Engineer: The target is the zinc-binding loop region of a homing endonuclease domain-containing protein from Dreissena polymorpha: MEGKHDFWVQLQERLVEQCFKSPDSDCLVWTGCTTNGNRPYYGRIWVKMPSDDKGRSYLAHRVAVMCHLRVALGRNDLVSHLCGHSLCVNACHLTIEPLSTNIDRRTC

The starting design is a 67-residue minibinder: QSVDFMLPVEIDGRPFVFVLRRIKSKKGLRARLIRYDERTGDAEIREVPAGPSDEANLRLLLDFVNQ

Backbone model:
């Protein structure tokens, strides 16, 4: 019964399986697919959300936060690295910054 | 374990971690090589065909360390 092998638990396991733990810090470093182009690199992971018909690629650190909170993030929720290590997916090293939701502040 | 080999290496007083991870692809088995700078979080990433043995893949990683 607590064995809900629910979506978030299984996704977290997939995420961690593709990492190594830094020997010098608590950073959890992504070793899977990354963004293309110039640095900094971010991890990418393919996820089919239960609410969606099709899967897509997500930024790995964004997925780490979603697994930690057990909710999907909206497009107004930005995820930033507190540790400065772009490949880190340790949720304790990540923070969410709303893009903007304070409409009342704009109307003053 | 997500990685097949992991080597902490100090280069010119700076700590790095070198890893090799084998990845299945349509082109066959690939080796993803990563040089991770522990201080900055910067990474150098390279993919090559995987070797046929653990010894060959360790050699790929050691060659990557020495470039």
């Amino acid at each position: 019964m607590e064995g809900k092998h629910d979506f978030w638990v299984q996704l977290q396991e997939r995420l961690v399986e593709q990492c190594f733990k830094s020997p010098d810090s608590d950073c959890l470093v992504w070793t899977g697919c990354t963004t293309n182009g110039n640095r900094p690199y971010y991890g990418r992971i393919w996820v089919k959300m239960p609410s969606d018909d099709k899967g897509r690629s997500y930024l790995a650190h964004r997925v780490a936060v979603m697994c930690h909170l057990r909710v999907a993030l909206g497009r107004n929720d930005l995820v930033s690295h507190l540790c400065g290590h772009s490949l880190c997916v340790n949720a304790c090293h990540l923070t969410i910054e709303p893009l903007s939701t304070n409409i009342d502040r704009r109307t003053c | 374990q997500s990685v097949d080999f992991m080597l902490p290496v100090e280069i010119d007083g700076r700590p790095f971690v070198f890893v090799l991870r084998r990845i299945k692809s349509k082109k066959g088995l690939r080796a993803r090589l990563i040089r991770y700078d522990e201080r900055t979080g910067d990474a150098e990433i390279r993919e090559v065909p995987a070797g046929p043995s653990d010894e060959a893949n360790l050699r790929l990683l050691l060659d990557f360390v020495n470039q």

What does the site look like?

Analyst: All structures and binding outcomes here are computed predictions, not measurements. The binder lays a sheet across the target's Phe20, Pro23, Val29 and Thr31. Around these lie the target's Glu17, Gln18, Cys19, Ser22, Asp24, Gly32, Arg39 and His85, which offer hydrogen bonds and charges.

Engineer: Round 1 is V17A, in the binder's second strand. What happens?

Analyst: Predicted binding is about the same, so the parent sequence stands. Ala17 touches the target's Phe20 and Pro23, as valine does. Elsewhere, the binder's Met6 leaves Phe20, and its Ser2 loses hydrogen bonds to the backbone of the target's Glu17 and Cys19.

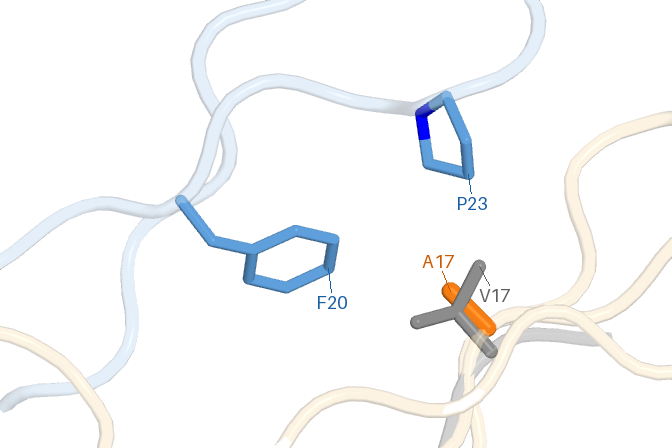
V17A beside the target's Phe20 and Pro23, with the old side chain gray, the new one orange and target residues blue. Only one of the repeated predictions is pictured each time, with dashes for its possible hydrogen bonds; the text goes by what most predictions agree on, which may be fewer bonds.

Engineer: Round 2 pairs M6L in the first strand with R21K in the second.

Analyst: The pair is predicted to boost binding and enters the parent sequence. Leu6 takes over methionine's contact with the target's Phe20. Where Arg21 only rests against the target's Thr31, Lys21 also hydrogen-bonds to it and to the target's Gln18. The binder's Glu38 loses touch with the target's Pro23. The new bonds are a plausible cause, but the swaps arrive together, so neither can claim the credit.

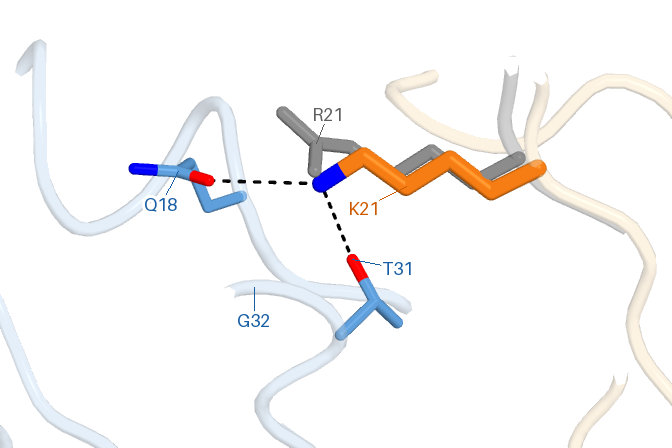
R21K with the target's Gln18, Thr31 and Gly32.

Engineer: What does V17A do on this new background, in round 3?

Analyst: This time it brings a predicted gain and is kept. Ala17 again preserves the contacts with the target's Phe20 and Pro23, and now the binder's Val3 reaches Phe20 while its Pro8 reaches Pro23. The smaller side chain may let the neighbors settle closer. A swap's value can evidently depend on the sequence around it.

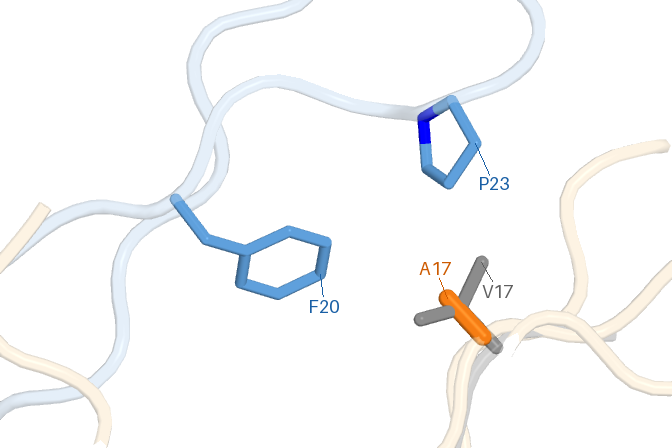
V17A next to the target's Phe20 and Pro23.

Engineer: Round 4 combines E38K, in a loop, with A43G, in the fourth strand.

Analyst: That is a large predicted loss, and both swaps are dropped. In the parent sequence, Glu38 hydrogen-bonds to the target's Ser22 and lies against its Asp24, while Ala43 only grazes the target's Arg39, Tyr41 and Leu87. The variant cannot be placed reliably, so its contacts are unknown. Charge reversal or a glycine-loosened strand could each contribute.

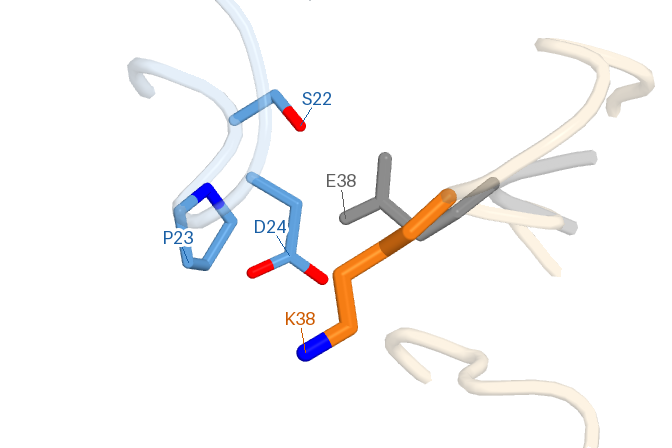
E38K with the target's Ser22, Pro23 and Asp24.

Engineer: And E38P by itself, in round 5?

Analyst: It is expected to be a much weaker binder. Proline touches the target's Pro23 and Asp24 and removes the clash of like charges with Asp24, but it cannot hydrogen-bond to the target's Ser22. The binder's Val3, Pro8 and Tyr36 also lose their packing with the target's Phe20, Pro23 and His85, respectively, though its Ile45 finds the target's Tyr41. The missing bond and a stiffer loop may both matter. Glu38 stays.

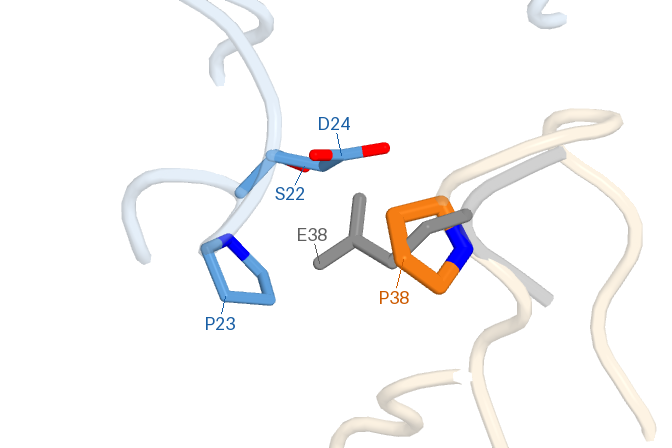
E38P with the target's Ser22, Pro23 and Asp24.

Engineer: Round 6 moves to the binder's helix, with R59Q.

Analyst: The swap is predicted to boost binding, and it joins the parent sequence. Neither arginine nor glutamine makes lasting contact with the target here, so the contacts do not explain the result. An effect on the binder's own fold or net charge is possible.

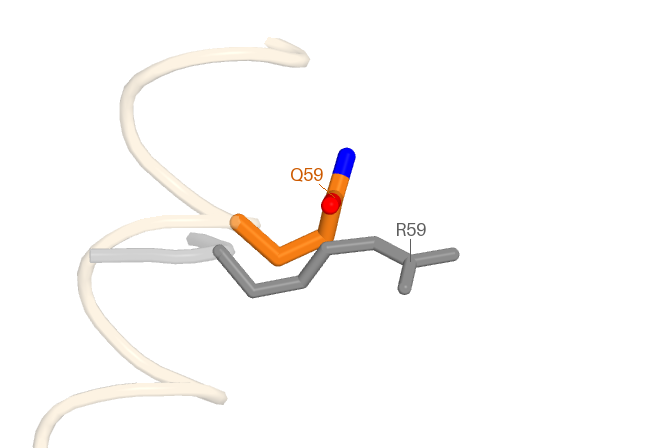
R59Q, with no target residue near enough to be drawn.

Engineer: How does R32L, in the third strand, fare in round 7?

Analyst: It is predicted to diminish binding sharply and is discarded. Arg32 hydrogen-bonds to the backbone of the target's Thr31 and Gly32, whereas leucine has no polar group and merely brushes Thr31. The binder's Lys21 also loses its bond to the target's Gln18. A new backbone bond from the binder's Gly41 to the target's His85 apparently cannot compensate.

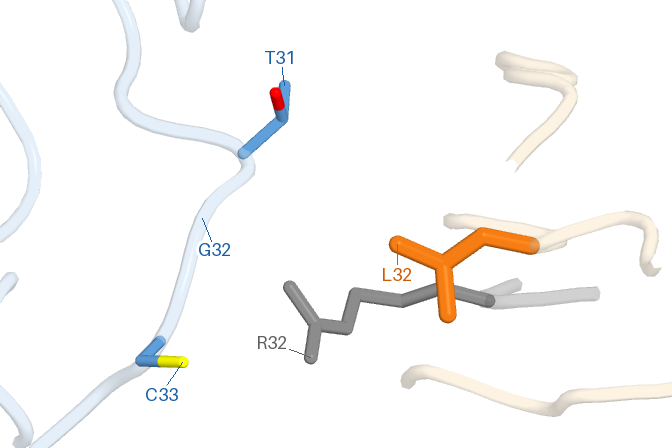
R32L beside the target's Thr31, Gly32 and Cys33.

Engineer: Round 8 is R39K, in a binder loop.

Analyst: Predicted binding is essentially unchanged, and the parent sequence keeps arginine. Either side chain only skims the target's His85. The salt bridge between the binder's Asp42 and the target's own Arg39 disappears, which suggests that this bridge is not essential.

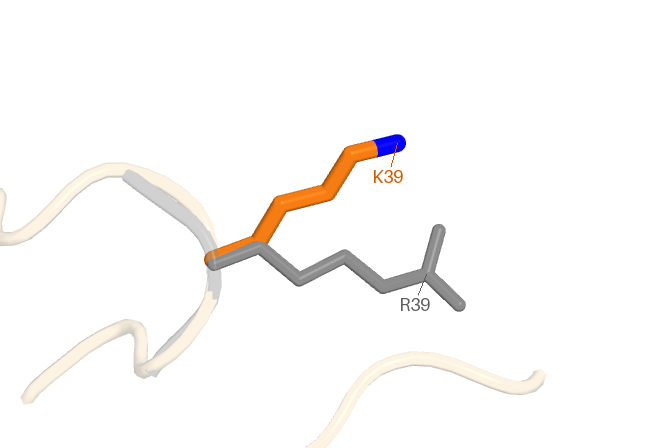
R39K, with no target residue close enough to appear.

Engineer: What about V3Q, near the binder's N-terminus, in round 9?

Analyst: A large predicted loss rules it out. Val3 sits against the target's Phe20, while glutamine finds no lasting partner. The binder's Ser2 also loses its bond to the backbone of the target's Cys19, and the Asp42 salt bridge goes. A nonpolar side chain on the aromatic ring probably helps hold this end of the binder down.

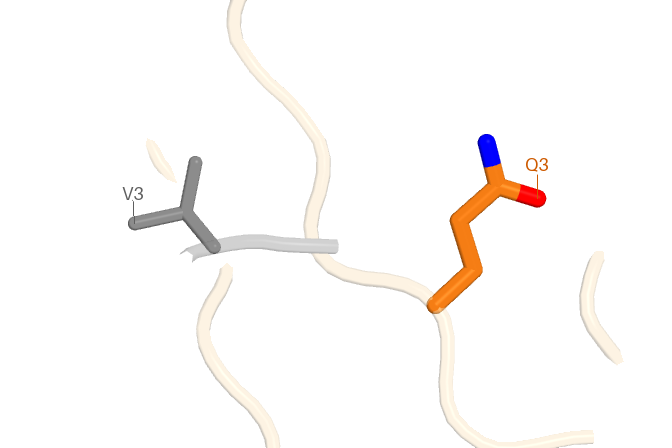
V3Q, with the old binder laid onto the new pose and no target residue close enough to be drawn.

Engineer: Round 10 takes E38K alone.

Analyst: This variant is expected to be a far weaker binder and is not kept. Lys38 forms a salt bridge with the target's Asp24 and touches its Pro23, but gives up the bond to its Ser22. The binder's Pro15 loses Asp24 and its Ala17 loses Pro23. The binder's Ile45 gains the target's Thr34, while its Arg35 comes close to the target's like-charged Arg39. An attractive charge pair seems not to repay the lost bond and shifted packing.

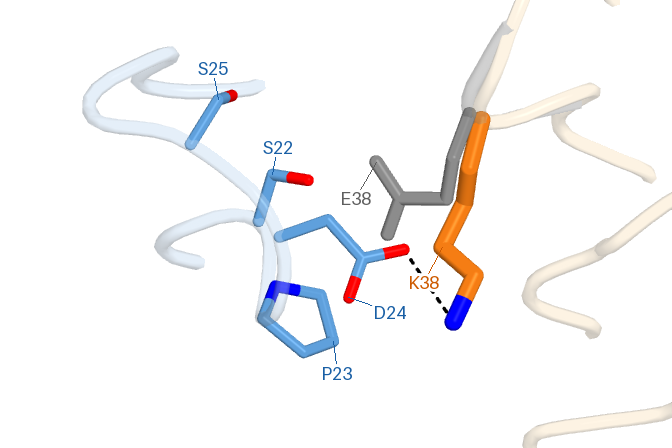
E38K with the target's Ser22, Pro23, Asp24 and Ser25.

Engineer: Round 11 makes two swaps that conserve charge, K21R and E38D.

Analyst: Together they are predicted to diminish binding greatly, so neither stays. Arg21 bonds to the backbone of the target's Thr31 but only leans on its Gln18, where lysine hydrogen-bonds to both residues. Asp38 retains the bond to the target's Ser22 and the contact with its Asp24. The lost Gln18 bond or the shorter acid could be responsible, but keeping the charges and the Ser22 bond is not enough.

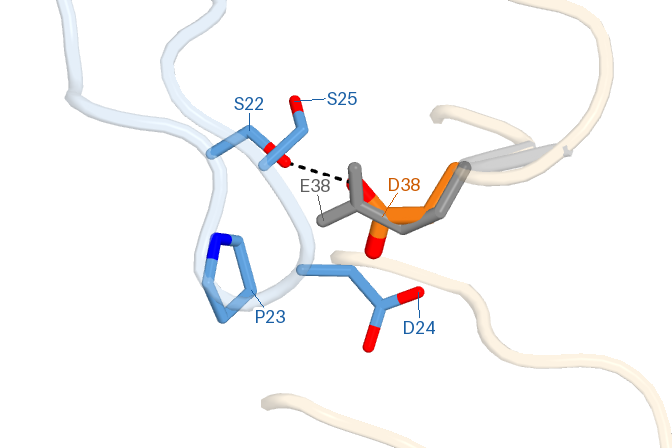
E38D with the target's Ser22, Pro23, Asp24 and Ser25.

Engineer: What comes of V19L, in the second strand, with R32K in round 12?

Analyst: The predicted loss is large, and the parent sequence stands. Leu19 still meets the target's Phe20, and Lys32 still bonds to the backbone of its Thr31 and Gly32. However, the binder's Ala17 loses the target's Pro23, its Lys21 trades the target's Gln18 for the Thr31 backbone, and its Asp42 bridge breaks. Extra bulk at 19 or shorter reach at 32 may shift the sheet, and this round cannot say which.

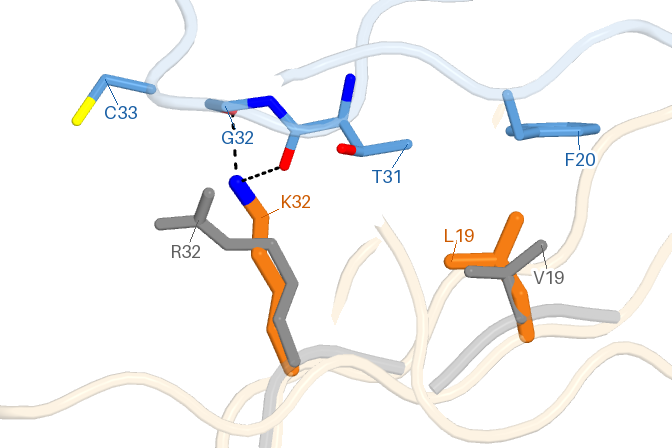
R32K and V19L with the target's Phe20, Thr31, Gly32 and Cys33.

Engineer: Round 13 is K21L.

Analyst: Leucine is predicted to diminish binding and is left out. It rests on the target's Thr31 but cannot make lysine's hydrogen bonds to Thr31 and Gln18. The binder's Ser2 loses its bond to the target's Cys19, while its Gln1 gains a backbone bond with the target's Glu17. This polar spot appears to suit a hydrogen-bond donor.

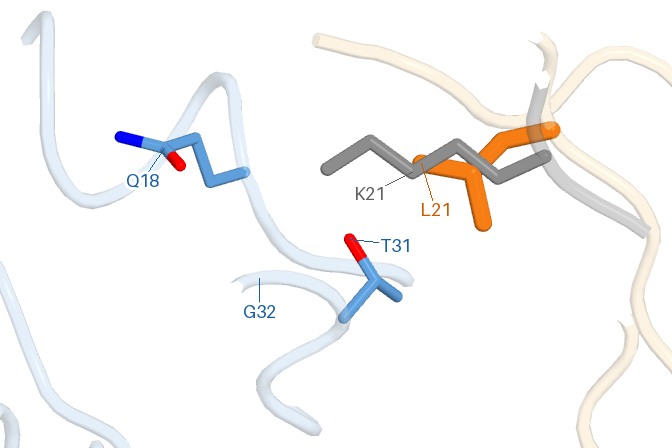
K21L near the target's Gln18, Thr31 and Gly32.

Engineer: Does A17G, in round 14, change anything?

Analyst: Yes, it is expected to be a much weaker binder, so alanine remains. Without the methyl group, position 17 has no lasting contact with the target's Phe20 or Pro23, and the binder's Asp42 bridge is lost too. Glycine also tends to destabilize strands. Alanine may be the smallest residue that still fills this space.

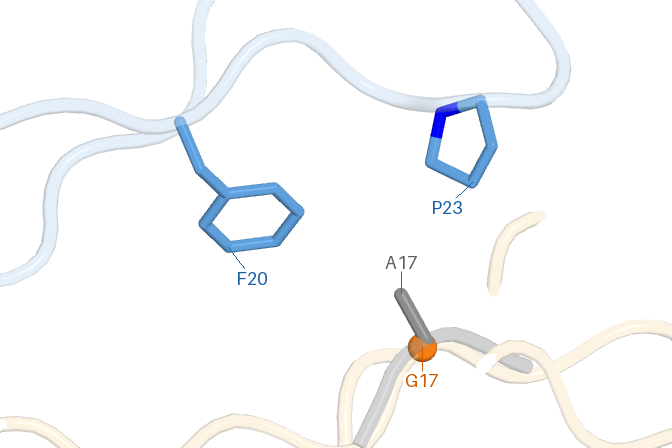
A17G beside the target's Phe20 and Pro23.

Engineer: Round 15 changes the third strand with I34S and Y36N.

Analyst: The result is a steep predicted loss, and both are rejected. In the parent sequence, Ile34 lies against the target's Thr31, and Tyr36 spans its Phe20, Val29 and His85, hydrogen-bonding to the histidine. The variant has no dependable placement on the target. Two small polar residues probably strip away too much packing surface, though their separate shares are unknown.

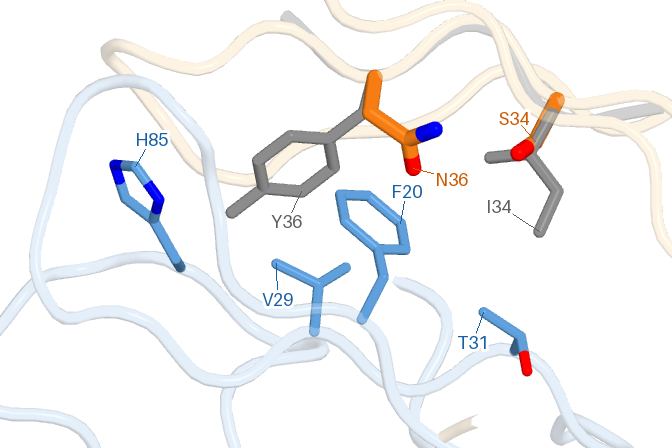
Y36N and I34S, with the variant laid onto the earlier design's pose beside the target's Phe20, Val29, Thr31 and His85.

Engineer: In round 16, K21T comes with D42W, in the fourth strand.

Analyst: These are predicted to diminish binding severely and are not carried forward. Thr21 hardly reaches the target's Thr31 and makes neither of lysine's bonds. Trp42 lies against the target's Arg39 in place of aspartate's salt bridge. Threonine may be too short, but the bulky tryptophan could share the blame.

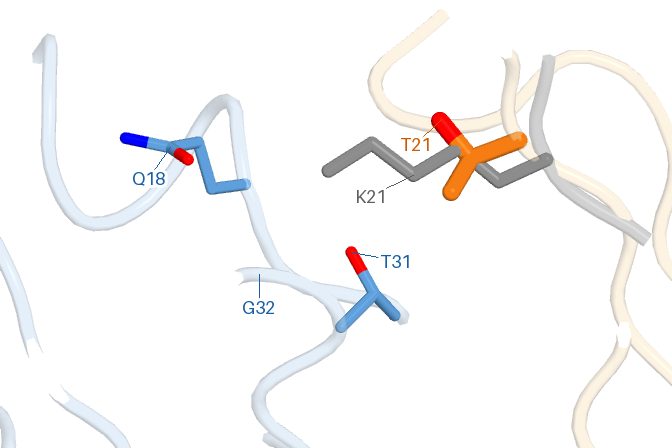
K21T with the target's Gln18, Thr31 and Gly32.

Engineer: And I34Q in round 17?

Analyst: It gives a large predicted loss, so Ile34 stays. Glutamine keeps the contact with the target's Thr31 and even adds a hydrogen bond to the backbone of its Trp30. The contacts alone do not explain the loss. Branched, nonpolar isoleucine may fit better and support the strand, while a buried amide pays a price for shedding water.

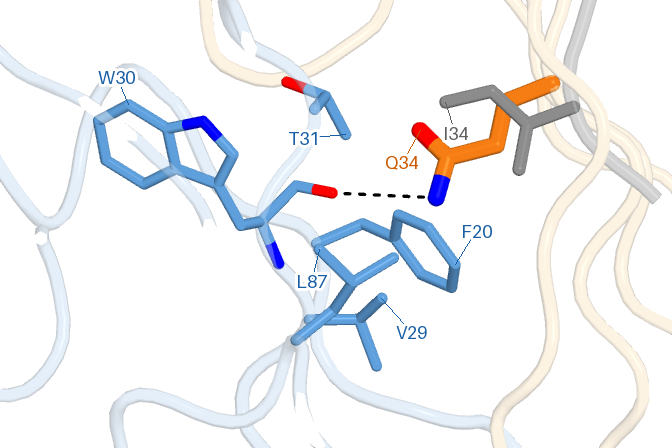
I34Q among the target's Phe20, Val29, Trp30, Thr31 and Leu87.

Engineer: Which design is best overall?

Analyst: The parent sequence from round 6, carrying M6L, V17A, R21K and R59Q. It is expected to be a far stronger binder than the starting design, and its interface is predicted with confidence.

Its sequence is: QSVDFLLPVEIDGRPFAFVLKRIKSKKGLRARLIRYDERTGDAEIREVPAGPSDEANLQLLLDFVNQ

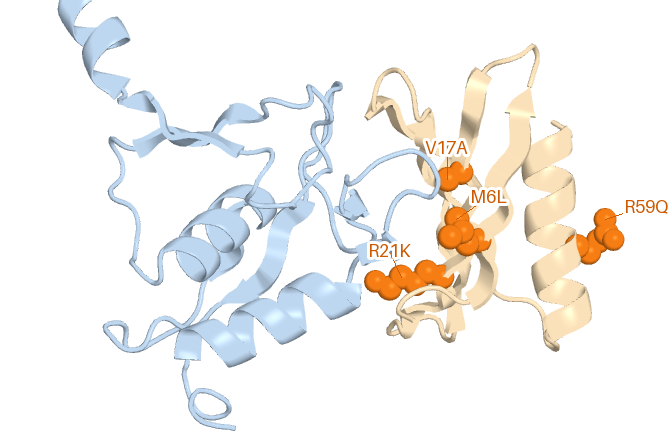
The whole final complex, with the target pale blue, the binder pale orange and side chains that differ from the start as orange spheres.

Engineer: So what does this target want from a binder?

Analyst: The predictions favor a close nonpolar fit around the target's Phe20 and Pro23, supplied by the binder's Val3, Leu6, Pro8, Ala17 and Val19, with a small side chain at 17. Beside these, the binder's Ile34 covers the target's Thr31, and its aromatic Tyr36 bridges the target's Phe20, Val29 and His85, although Tyr36 is never swapped alone.

Around that core, they favor long polar side chains on the binder: Lys21 for the target's Gln18 and Thr31, Arg32 for the backbone of its Thr31 and Gly32, and Glu38 for its Ser22, despite the nearby Asp24. The binder's Ser2 adds bonds to the target's backbone, and Gln59 is preferred away from the interface.

They argue against glutamine at binder positions 3 and 34, glycine at 17, leucine at 21 and 32, and proline or lysine at 38. Even swaps that conserve charge or add a bond call for caution, because the surrounding fit seems to count for more than any one new contact.